# Mutating a helical minibinder against a Deinococcus DUF2383 protein

The starting design was a helical minibinder of 91 residues, lying against the helices of its target, a DUF2383 domain-containing protein from Deinococcus. All structures and binding changes came from a prediction model and its rating of the interface, with no laboratory measurement.

Target: MLTNEQTLDKLQYILGTLKDGEVGYKDAAEHTTDPSIRTLMLEGHQQRSQLVGEIEQHIARLGGAPQERSSVGAALHRTWLNVRDALTGKDDYAVVAEAERGEDAAVENYQDVLKEEGLPADVRSVIESQYTQVKGMHDRVRDLKHTLEANKA

Starting binder: SRTEKAMLRVTAQAKSMSEKKLEMLLDFMIEFARKSGHLKFTKEQSEEGDDLFEKYVDIVLNSSDDDEEADEEAAAVAAAADALFAQAFAQ

The two are predicted to dock like this:
């Protein structure tokens, strides 16, 4: 069984993942002119915001506080988004492909946490429920990417 | 930083590189950033991560689109980065 500190580390990992998606979906919504694409990106943003709140509540129940992600990775991620915008412009396929890359990473991060055998049952239940929602949004974004890919042919 | 310098190199060549190279770089660099940002690394692990990041960028930027050996080498570097992330996650 994971200690309280080890459990908090996994929750902070999920929290950082969710906050990346929250920023990513907002950026995607701002970089498309297609109303249908913008609506889906805003749905993803809203989902991430809700899930962030749930993780923050659980961190607080364990006596922790949400930690700011303050790594080289976070700074690199923001810098790379700016470079990507300069390289690809505001092509709707590029916007959706970027969102799907983020969703792939989020799904993988959830799977890694759920593989922890010692995760407390109440925490596991929350993360499993969130995983279902994240995977659902991932599949919707992937399907949209494939539709846009087919239309380019 | 070393990763920022590598990103600047990609930017400088962005308009001249093929769609294949751009996708390879985007896939690797974004995944690397998202995973590394949420993990606690030792100093040695951080240096290995920087080495792998730079190596991936070097391979892709210096290859031609039909260079299957370069593609295999880039995939091996990405696999090494994934292994590094798995080690950091488990500690």
């Amino acid at each position: 069984m994971l200690t309280n500190e080890q459990t908090l580390d996994k929750l902070q990992y999920i929290l950082g993942t969710l906050k990346d998606g929250e920023v990513g979906y907002k950026d995607a919504a701002e970089h498309t002119t297609d109303p249908s694409i913008r609506t889906l990106m805003l749905e993803g943003h809203q989902q991430r915001s809700q899930l962030v709140g749930e993780i923050e509540q659980h961190i607080a129940r364990l006596g922790g506080a949400p930690q700011e992600r303050s790594s080289v990775g976070a700074a690199l991620h923001r810098t790379w988004l700016n470079v990507r915008d300069a390289l690809t412009g505001k092509d709707d396929y590029a916007v959706v492909a970027e969102a799907e890359r983020g969703e792939d990473a989020a799904v993988e991060n959830y799977q890694d946490v759920l593989k922890e055998e010692g995760l407390p049952a109440d925490v596991r239940s929350v993360i499993e429920s969130q995983y279902t929602q994240v995977k659902g949004m991932h599949d919707r974004v992937r399907d949209l990417k494939h539709t846009l890919e087919a239309n380019k042919a | 930083s070393r990763t920022e310098k590598a990103m600047l190199r990609v930017t400088a060549q962005a308009k001249s590189m093929s769609e294949k190279k751009l996708e390879m770089l985007l896939d690797f660099m974004i995944e690397f950033a998202r995973k590394s940002g949420h993990l606690k690394f030792t100093k040695e692990q951080s240096e290995e991560g920087d080495d792998l990041f730079e190596k991936y960028v070097d391979i892709v930027l210096n290859s031609s689109d039909d260079d299957e050996e370069a593609d295999e080498e880039a995939a091996a570097v990405a696999a090494a980065a994934d292994a590094l992330f798995a080690q950091a996650f488990a500690q």

The binder's first two helices covered a hydrophobic patch around target Leu76, Trp80 and Val83. Binder His38, Leu39 and Phe89 gathered around target Tyr13. Salt bridges joined binder Asp27, Lys35 and Lys40 to target Arg101, Glu108 and Asp9, respectively.

## Step 1: Phenylalanine in place of Ala33

Ala33, on the binder's second helix, rested against target Leu76. With phenylalanine there, predicted binding was stronger, and the mutation was carried forward. The ring reached both Leu76 and Trp80 of the target, and the binder shifted, its Glu4 forming a hydrogen bond to target Thr79. Either the added hydrophobic contact or the new seating may have helped.

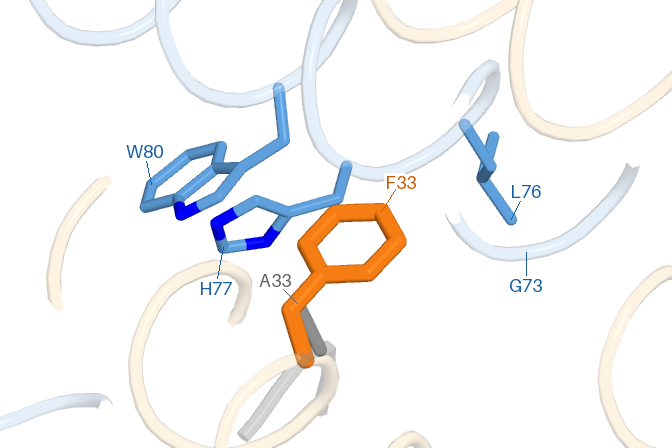
Phenylalanine in place of Ala33 near target Leu76 and Trp80, with the old side chain gray, the new one orange and target residues blue. Dashes in these pictures mark polar contacts in a single prediction; a bond that most other predictions lack is treated as absent in the text.

## Step 2: Isoleucine in place of Ser1

Ser1, at the binder's tip, only grazed target Leu76. The isoleucine variant ranked lower than the best design so far. The larger side chain merely brushed target Val72, and these faint contacts did not explain the loss.

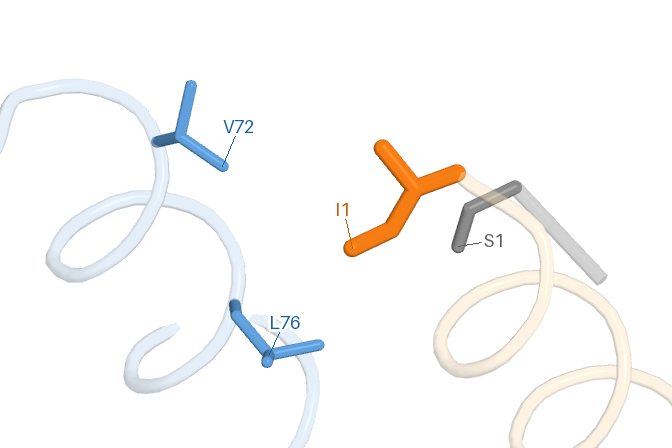
Isoleucine in place of Ser1, with target Val72 and Leu76.

## Step 3: Glutamate in place of His38

His38, ending the second helix, lay against target Tyr13 and Gly16 and hydrogen-bonded to Asp20 and the Gly16 backbone. Predicted binding was weaker with glutamate. It gained a salt bridge to target Arg69, but losing the Tyr13 contact and both hydrogen bonds, while bringing a negative charge near Asp20, probably cost more.

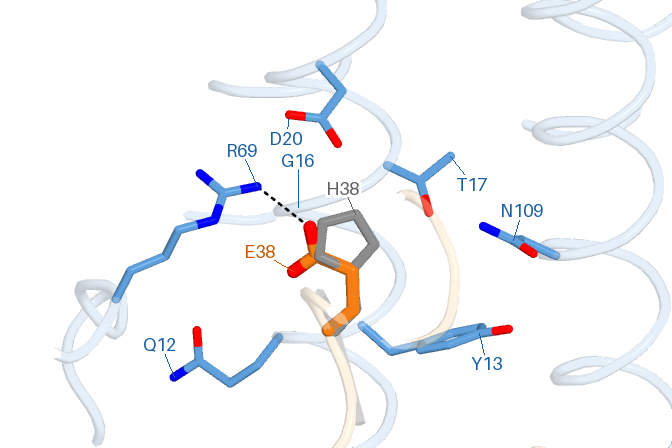
Glutamate in place of His38, with target Tyr13, Gly16, Asp20 and Arg69.

## Step 4: Phenylalanine in place of Met7

From the first helix, Met7 touched target Thr79, Trp80 and Val83. Phenylalanine was inferior by the score. Its ring met target Leu76 and Thr79 instead, and binder Glu4 lost its hydrogen bond to Thr79. A rigid ring may have followed this surface less well than flexible methionine.

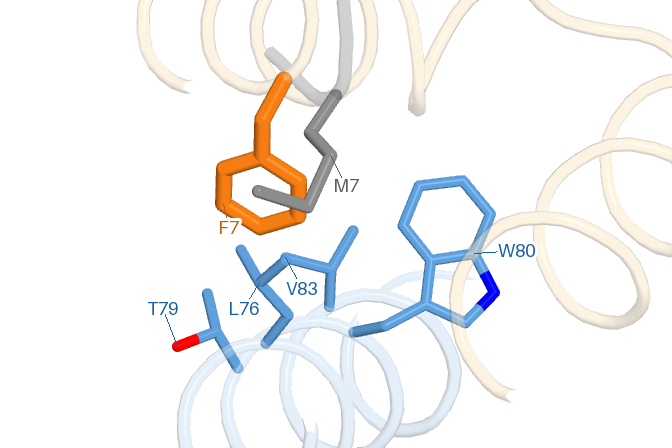
Phenylalanine in place of Met7, with target Leu76, Thr79, Trp80 and Val83.

## Step 5: Phenylalanine in place of Glu19

Glu19, early in the second helix, had only glancing contact with target Lys152. This mutation ranked lower. The phenylalanine found no steady partner, and the binder moved, separating its Glu4 from target Thr79 and its Met7 from target Val83. The cause of that movement was unclear.

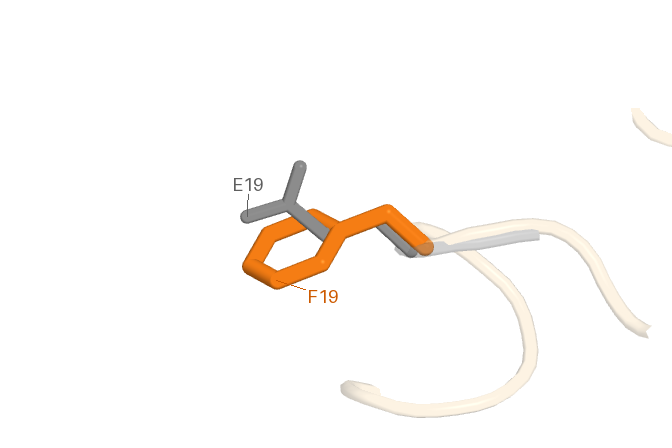
Phenylalanine in place of Glu19, with the old binder laid onto the new pose and no target residue close enough to draw.

## Step 6: Tyrosine in place of Met29 and threonine in place of Phe33

Both original residues leaned on target Trp80, and binder Phe33 also met target Leu76. Together, the mutations gave weaker predicted binding. In a shifted pose, binder Tyr29 covered Leu76 and Trp80, Thr33 scarcely reached the target, and binder Lys40 approached the like charge of target Arg69. Altered packing or repulsion could have contributed, but neither mutation could be singled out.

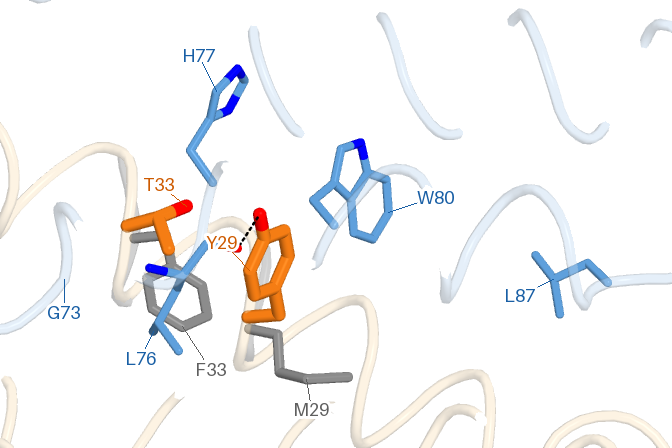
Tyrosine in place of Met29 and threonine in place of Phe33, with target Leu76, Trp80 and Leu87.

## Step 7: Glycine in place of Ile30

Ile30, midway along the second helix, pressed against target Trp80, Glu98 and Arg101. Glycine was superior by the score and joined Phe33 in the best design so far. It hardly touched Trp80 itself, but binder Leu26 regained contact with that ring, and binder Arg34 formed a salt bridge to target Glu98. Although glycine usually destabilizes helices, removing bulk here may have let its neighbors settle more favorably.

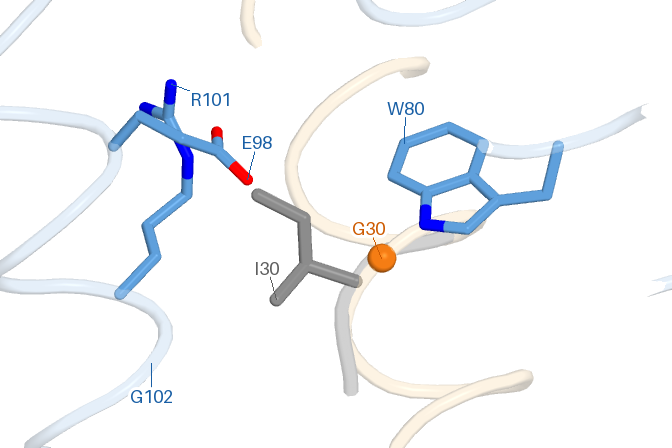
Glycine in place of Ile30, with target Trp80, Glu98 and Arg101.

## Step 8: Arginine in place of Met7

Binder Met7 now lay against target Thr79 and Trp80. With arginine, the design ranked lower. The new side chain touched target Ala75 and Leu76 and hydrogen-bonded to Thr79, but it left Trp80, and binder Glu4 lost its own bond to Thr79. A charged group seemed a poor trade for methionine's hydrophobic contact.

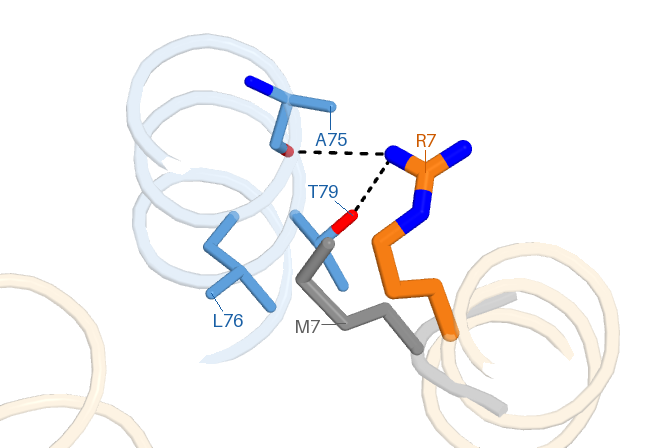
Arginine in place of Met7 near target Ala75, Leu76 and Thr79, with the old binder laid onto the new pose.

## Step 9: Phenylalanine in place of Met29

Met29 contacted target Trp80 from the second helix. Predicted binding came out weaker with phenylalanine. The ring reached target Val83 as well as Trp80, but binder Leu26 lost its hold on Trp80, suggesting that the added bulk disturbed neighboring packing.

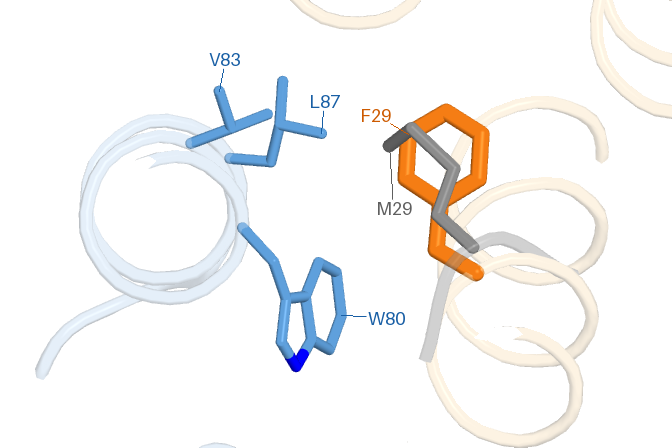
Phenylalanine in place of Met29, with target Trp80, Val83 and Leu87.

## Step 10: Serine in place of Phe33

At this stage binder Phe33 rested on target Trp80. Serine ranked about the same, and phenylalanine was retained. The small side chain still touched Trp80, while binder Glu4 gained contact with target Leu76. The ring therefore appeared dispensable, at least once Gly30 was present.

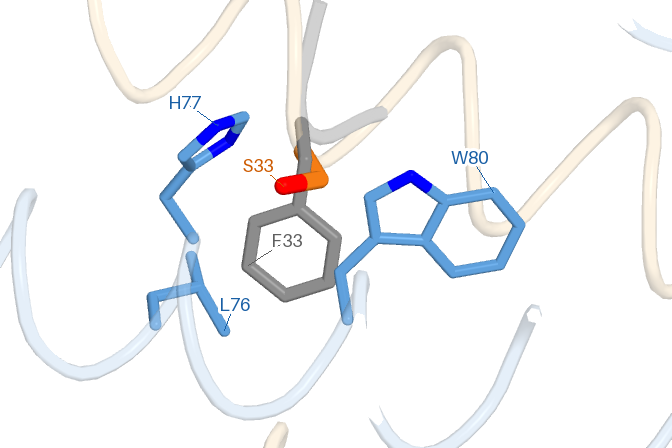
Serine in place of Phe33, with target Leu76, His77 and Trp80.

## Step 11: Histidine in place of Arg34

Arg34, on the second helix, formed a salt bridge with target Glu98 and lay along Arg101, Gly102 and Ala105. Histidine left predicted binding essentially unchanged and was not kept. It touched Ala105 and made a backbone hydrogen bond with target Asn109. Relief from repulsion by Arg101 may have offset the lost salt bridge.

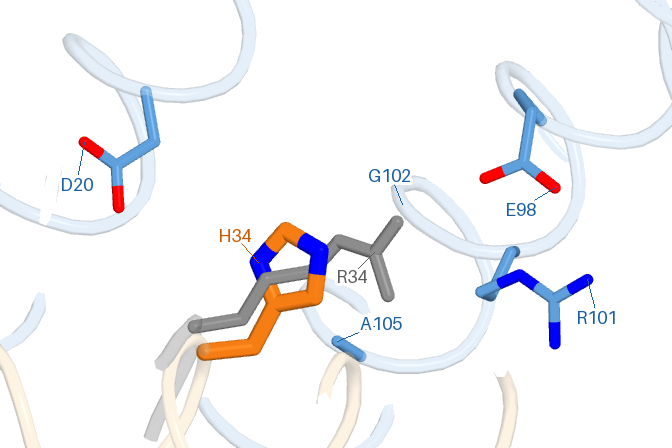
Histidine in place of Arg34, with target Glu98, Arg101 and Ala105.

## Step 12: Tyrosine in place of Gly30 and glutamine in place of Phe89

Binder Gly30 only skimmed target Trp80. Phe89, on the fourth helix, nestled among target Lys10, Tyr13, Asp112, Val113 and Glu116, with a backbone hydrogen bond to Lys10. The pair ranked far lower. The model could not place this binder reliably, so crowding at position 30 and loss of aromatic packing at 89 remained only possible causes.

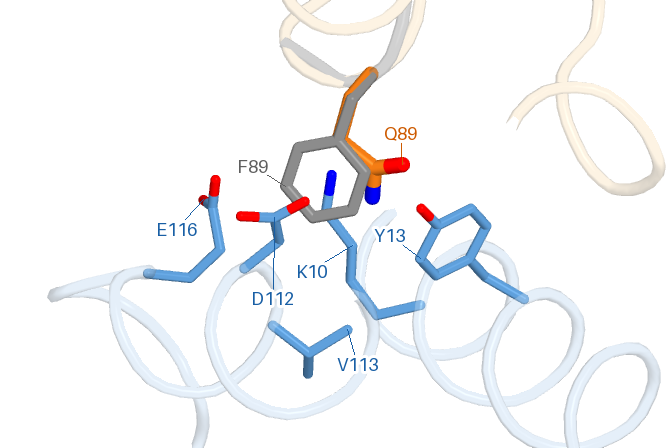
Glutamine in place of Phe89 near target Lys10, Tyr13 and Val113, with the variant laid onto the earlier design's pose.

## Step 13: Phenylalanine in place of Thr11 and tryptophan in place of Leu26

Thr11, on the first helix, lightly brushed target Val83, Ala86 and Leu87, while binder Leu26 sat against target Trp80 and Leu87. Predicted binding was far weaker. Both new rings met Trp80, and binder Trp26 hydrogen-bonded to target Glu98, but the pose changed and binder Thr3 and Glu4 lost their contacts with target Leu76 and Thr79. Two large rings together may have been more than the original arrangement could accommodate.

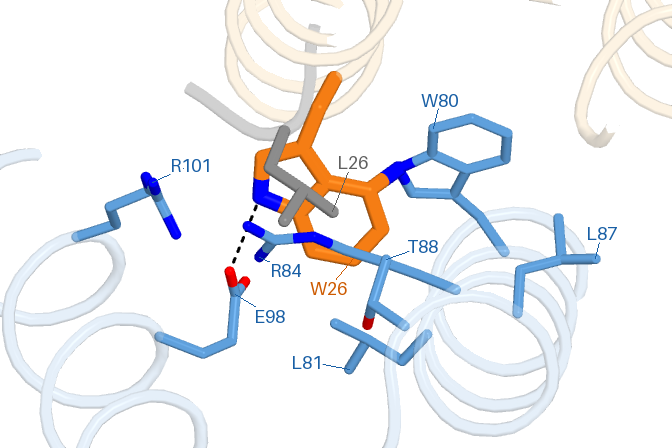
Tryptophan in place of Leu26, with target Trp80, Leu87, Glu98 and Arg101.

## Step 14: Glycine in place of Lys35 and aspartate in place of Phe89

Binder Lys35 formed a salt bridge with target Glu108, and binder Phe89 filled the site between target Tyr13 and Val113. By the score, this variant was far inferior, and no trustworthy arrangement emerged. Plausibly, glycine removed a favorable charge while aspartate was repelled by target Asp112 and Glu116.

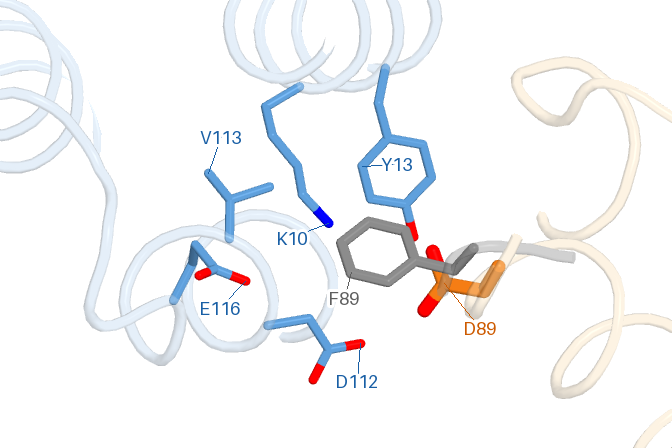
Aspartate in place of Phe89, with target Tyr13, Asp112, Val113 and Glu116.

## Step 15: Alanine in place of Phe89

This mutation trimmed away the ring lying among target Lys10, Tyr13 and Val113, with no accompanying change. The design ranked far lower. Alanine kept no stable contact with the target, and binder Lys35 no longer lay closely against target Glu108. Phe89 thus appeared to be an anchor, whose loss could also have accounted for steps 12 and 14.

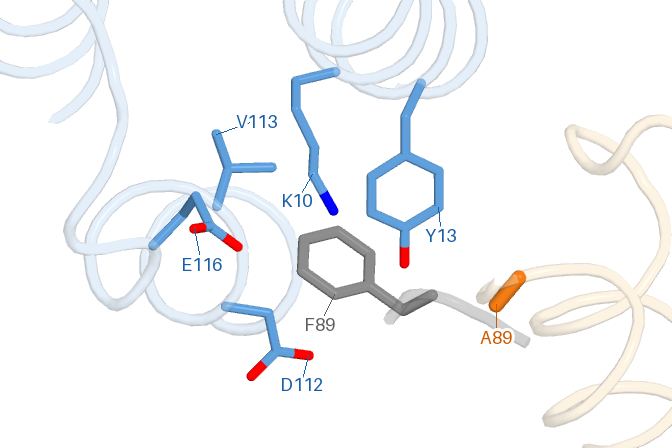
Alanine in place of Phe89, with target Lys10, Tyr13 and Val113.

## Step 16: Glutamine in place of Met7 and leucine in place of Ala14

On the binder's first helix, Met7 touched target Thr79 and Trp80, while Ala14 just reached target Leu87. The combination had weaker predicted binding. In a shifted pose, binder Gln7 hydrogen-bonded to Thr79, and binder Leu14 met target Asn82 and Val83. As with the other Met7 replacements, that position's Trp80 contact and binder Glu4's hydrogen bond disappeared, a possible shared cause, though Leu14 may also have mattered.

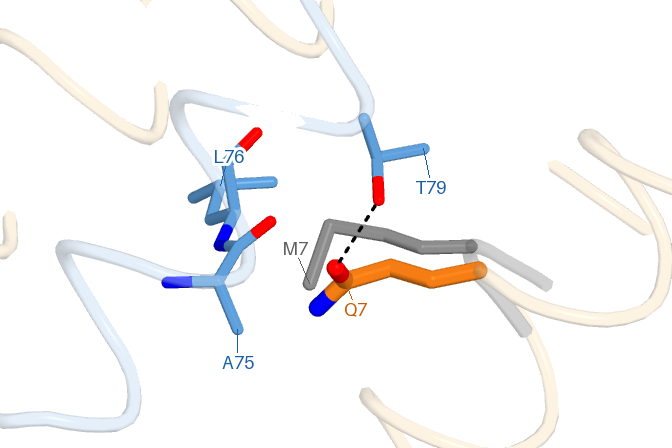
Glutamine in place of Met7 near target Ala75, Leu76 and Thr79, with the old binder laid onto the new pose.

## Step 17: Lysine in place of Leu22 and lysine in place of Glu31

On the binder's second helix, Leu22 touched target Leu87, and Glu31 lay near the like charge of target Glu108. Predicted binding was far stronger with the two lysines, and both were kept. Binder Lys22 preserved the Leu87 contact, while Lys31 formed a salt bridge with Glu108. The first helix gained contacts with target Val83 and Ala86, although binder Leu26 left target Trp80. Turning repulsion into attraction was a likely contributor, but neither mutation was tested alone.

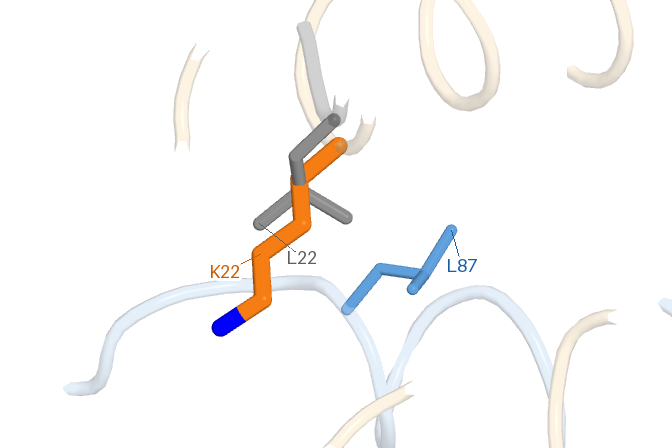
Lysine in place of Leu22, with target Leu87.

## The resulting design

The best design overall carried lysine in place of Leu22, glycine in place of Ile30, lysine in place of Glu31 and phenylalanine in place of Ala33. It ranked far higher than the start, and its interface was confidently predicted.

Final binder: SRTEKAMLRVTAQAKSMSEKKKEMLLDFMGKFFRKSGHLKFTKEQSEEGDDLFEKYVDIVLNSSDDDEEADEEAAAVAAAADALFAQAFAQ

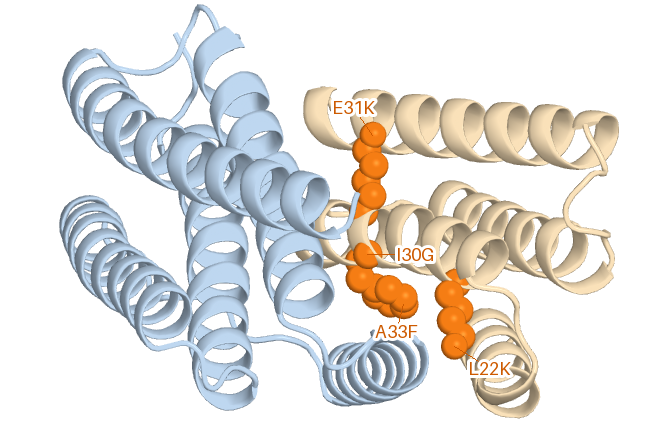
The whole final complex, with the target pale blue, the binder pale orange and the side chains that differ from the start as orange spheres.

## What this target wanted from a binder

Around target Tyr13, the predictions favored phenylalanine at binder position 89 and a hydrogen-bonding histidine at 38. Every variant lacking Phe89 ranked far lower, and an acid at 38, beside target Asp20, was disfavored.

Over target Trp80 and Val83, they favored flexible methionines at binder positions 7 and 29, and glycine over isoleucine at 30. Position 33 preferred phenylalanine to alanine but later tolerated serine, while 34 accepted arginine or histidine.

The top-ranked design also matched charges: binder Lys31 and Lys35 faced target Glu108, binder Asp27 faced target Arg101, and binder Lys40 faced target Asp9. Lysine at binder position 22, which arrived together with Lys31, lay against target Leu87.

The predictions argued against arginine at binder position 7, phenylalanine at 7, 19 or 29, isoleucine at 1, and large rings at 11 and 26 together. Added bulk often made a new contact at the expense of an existing one.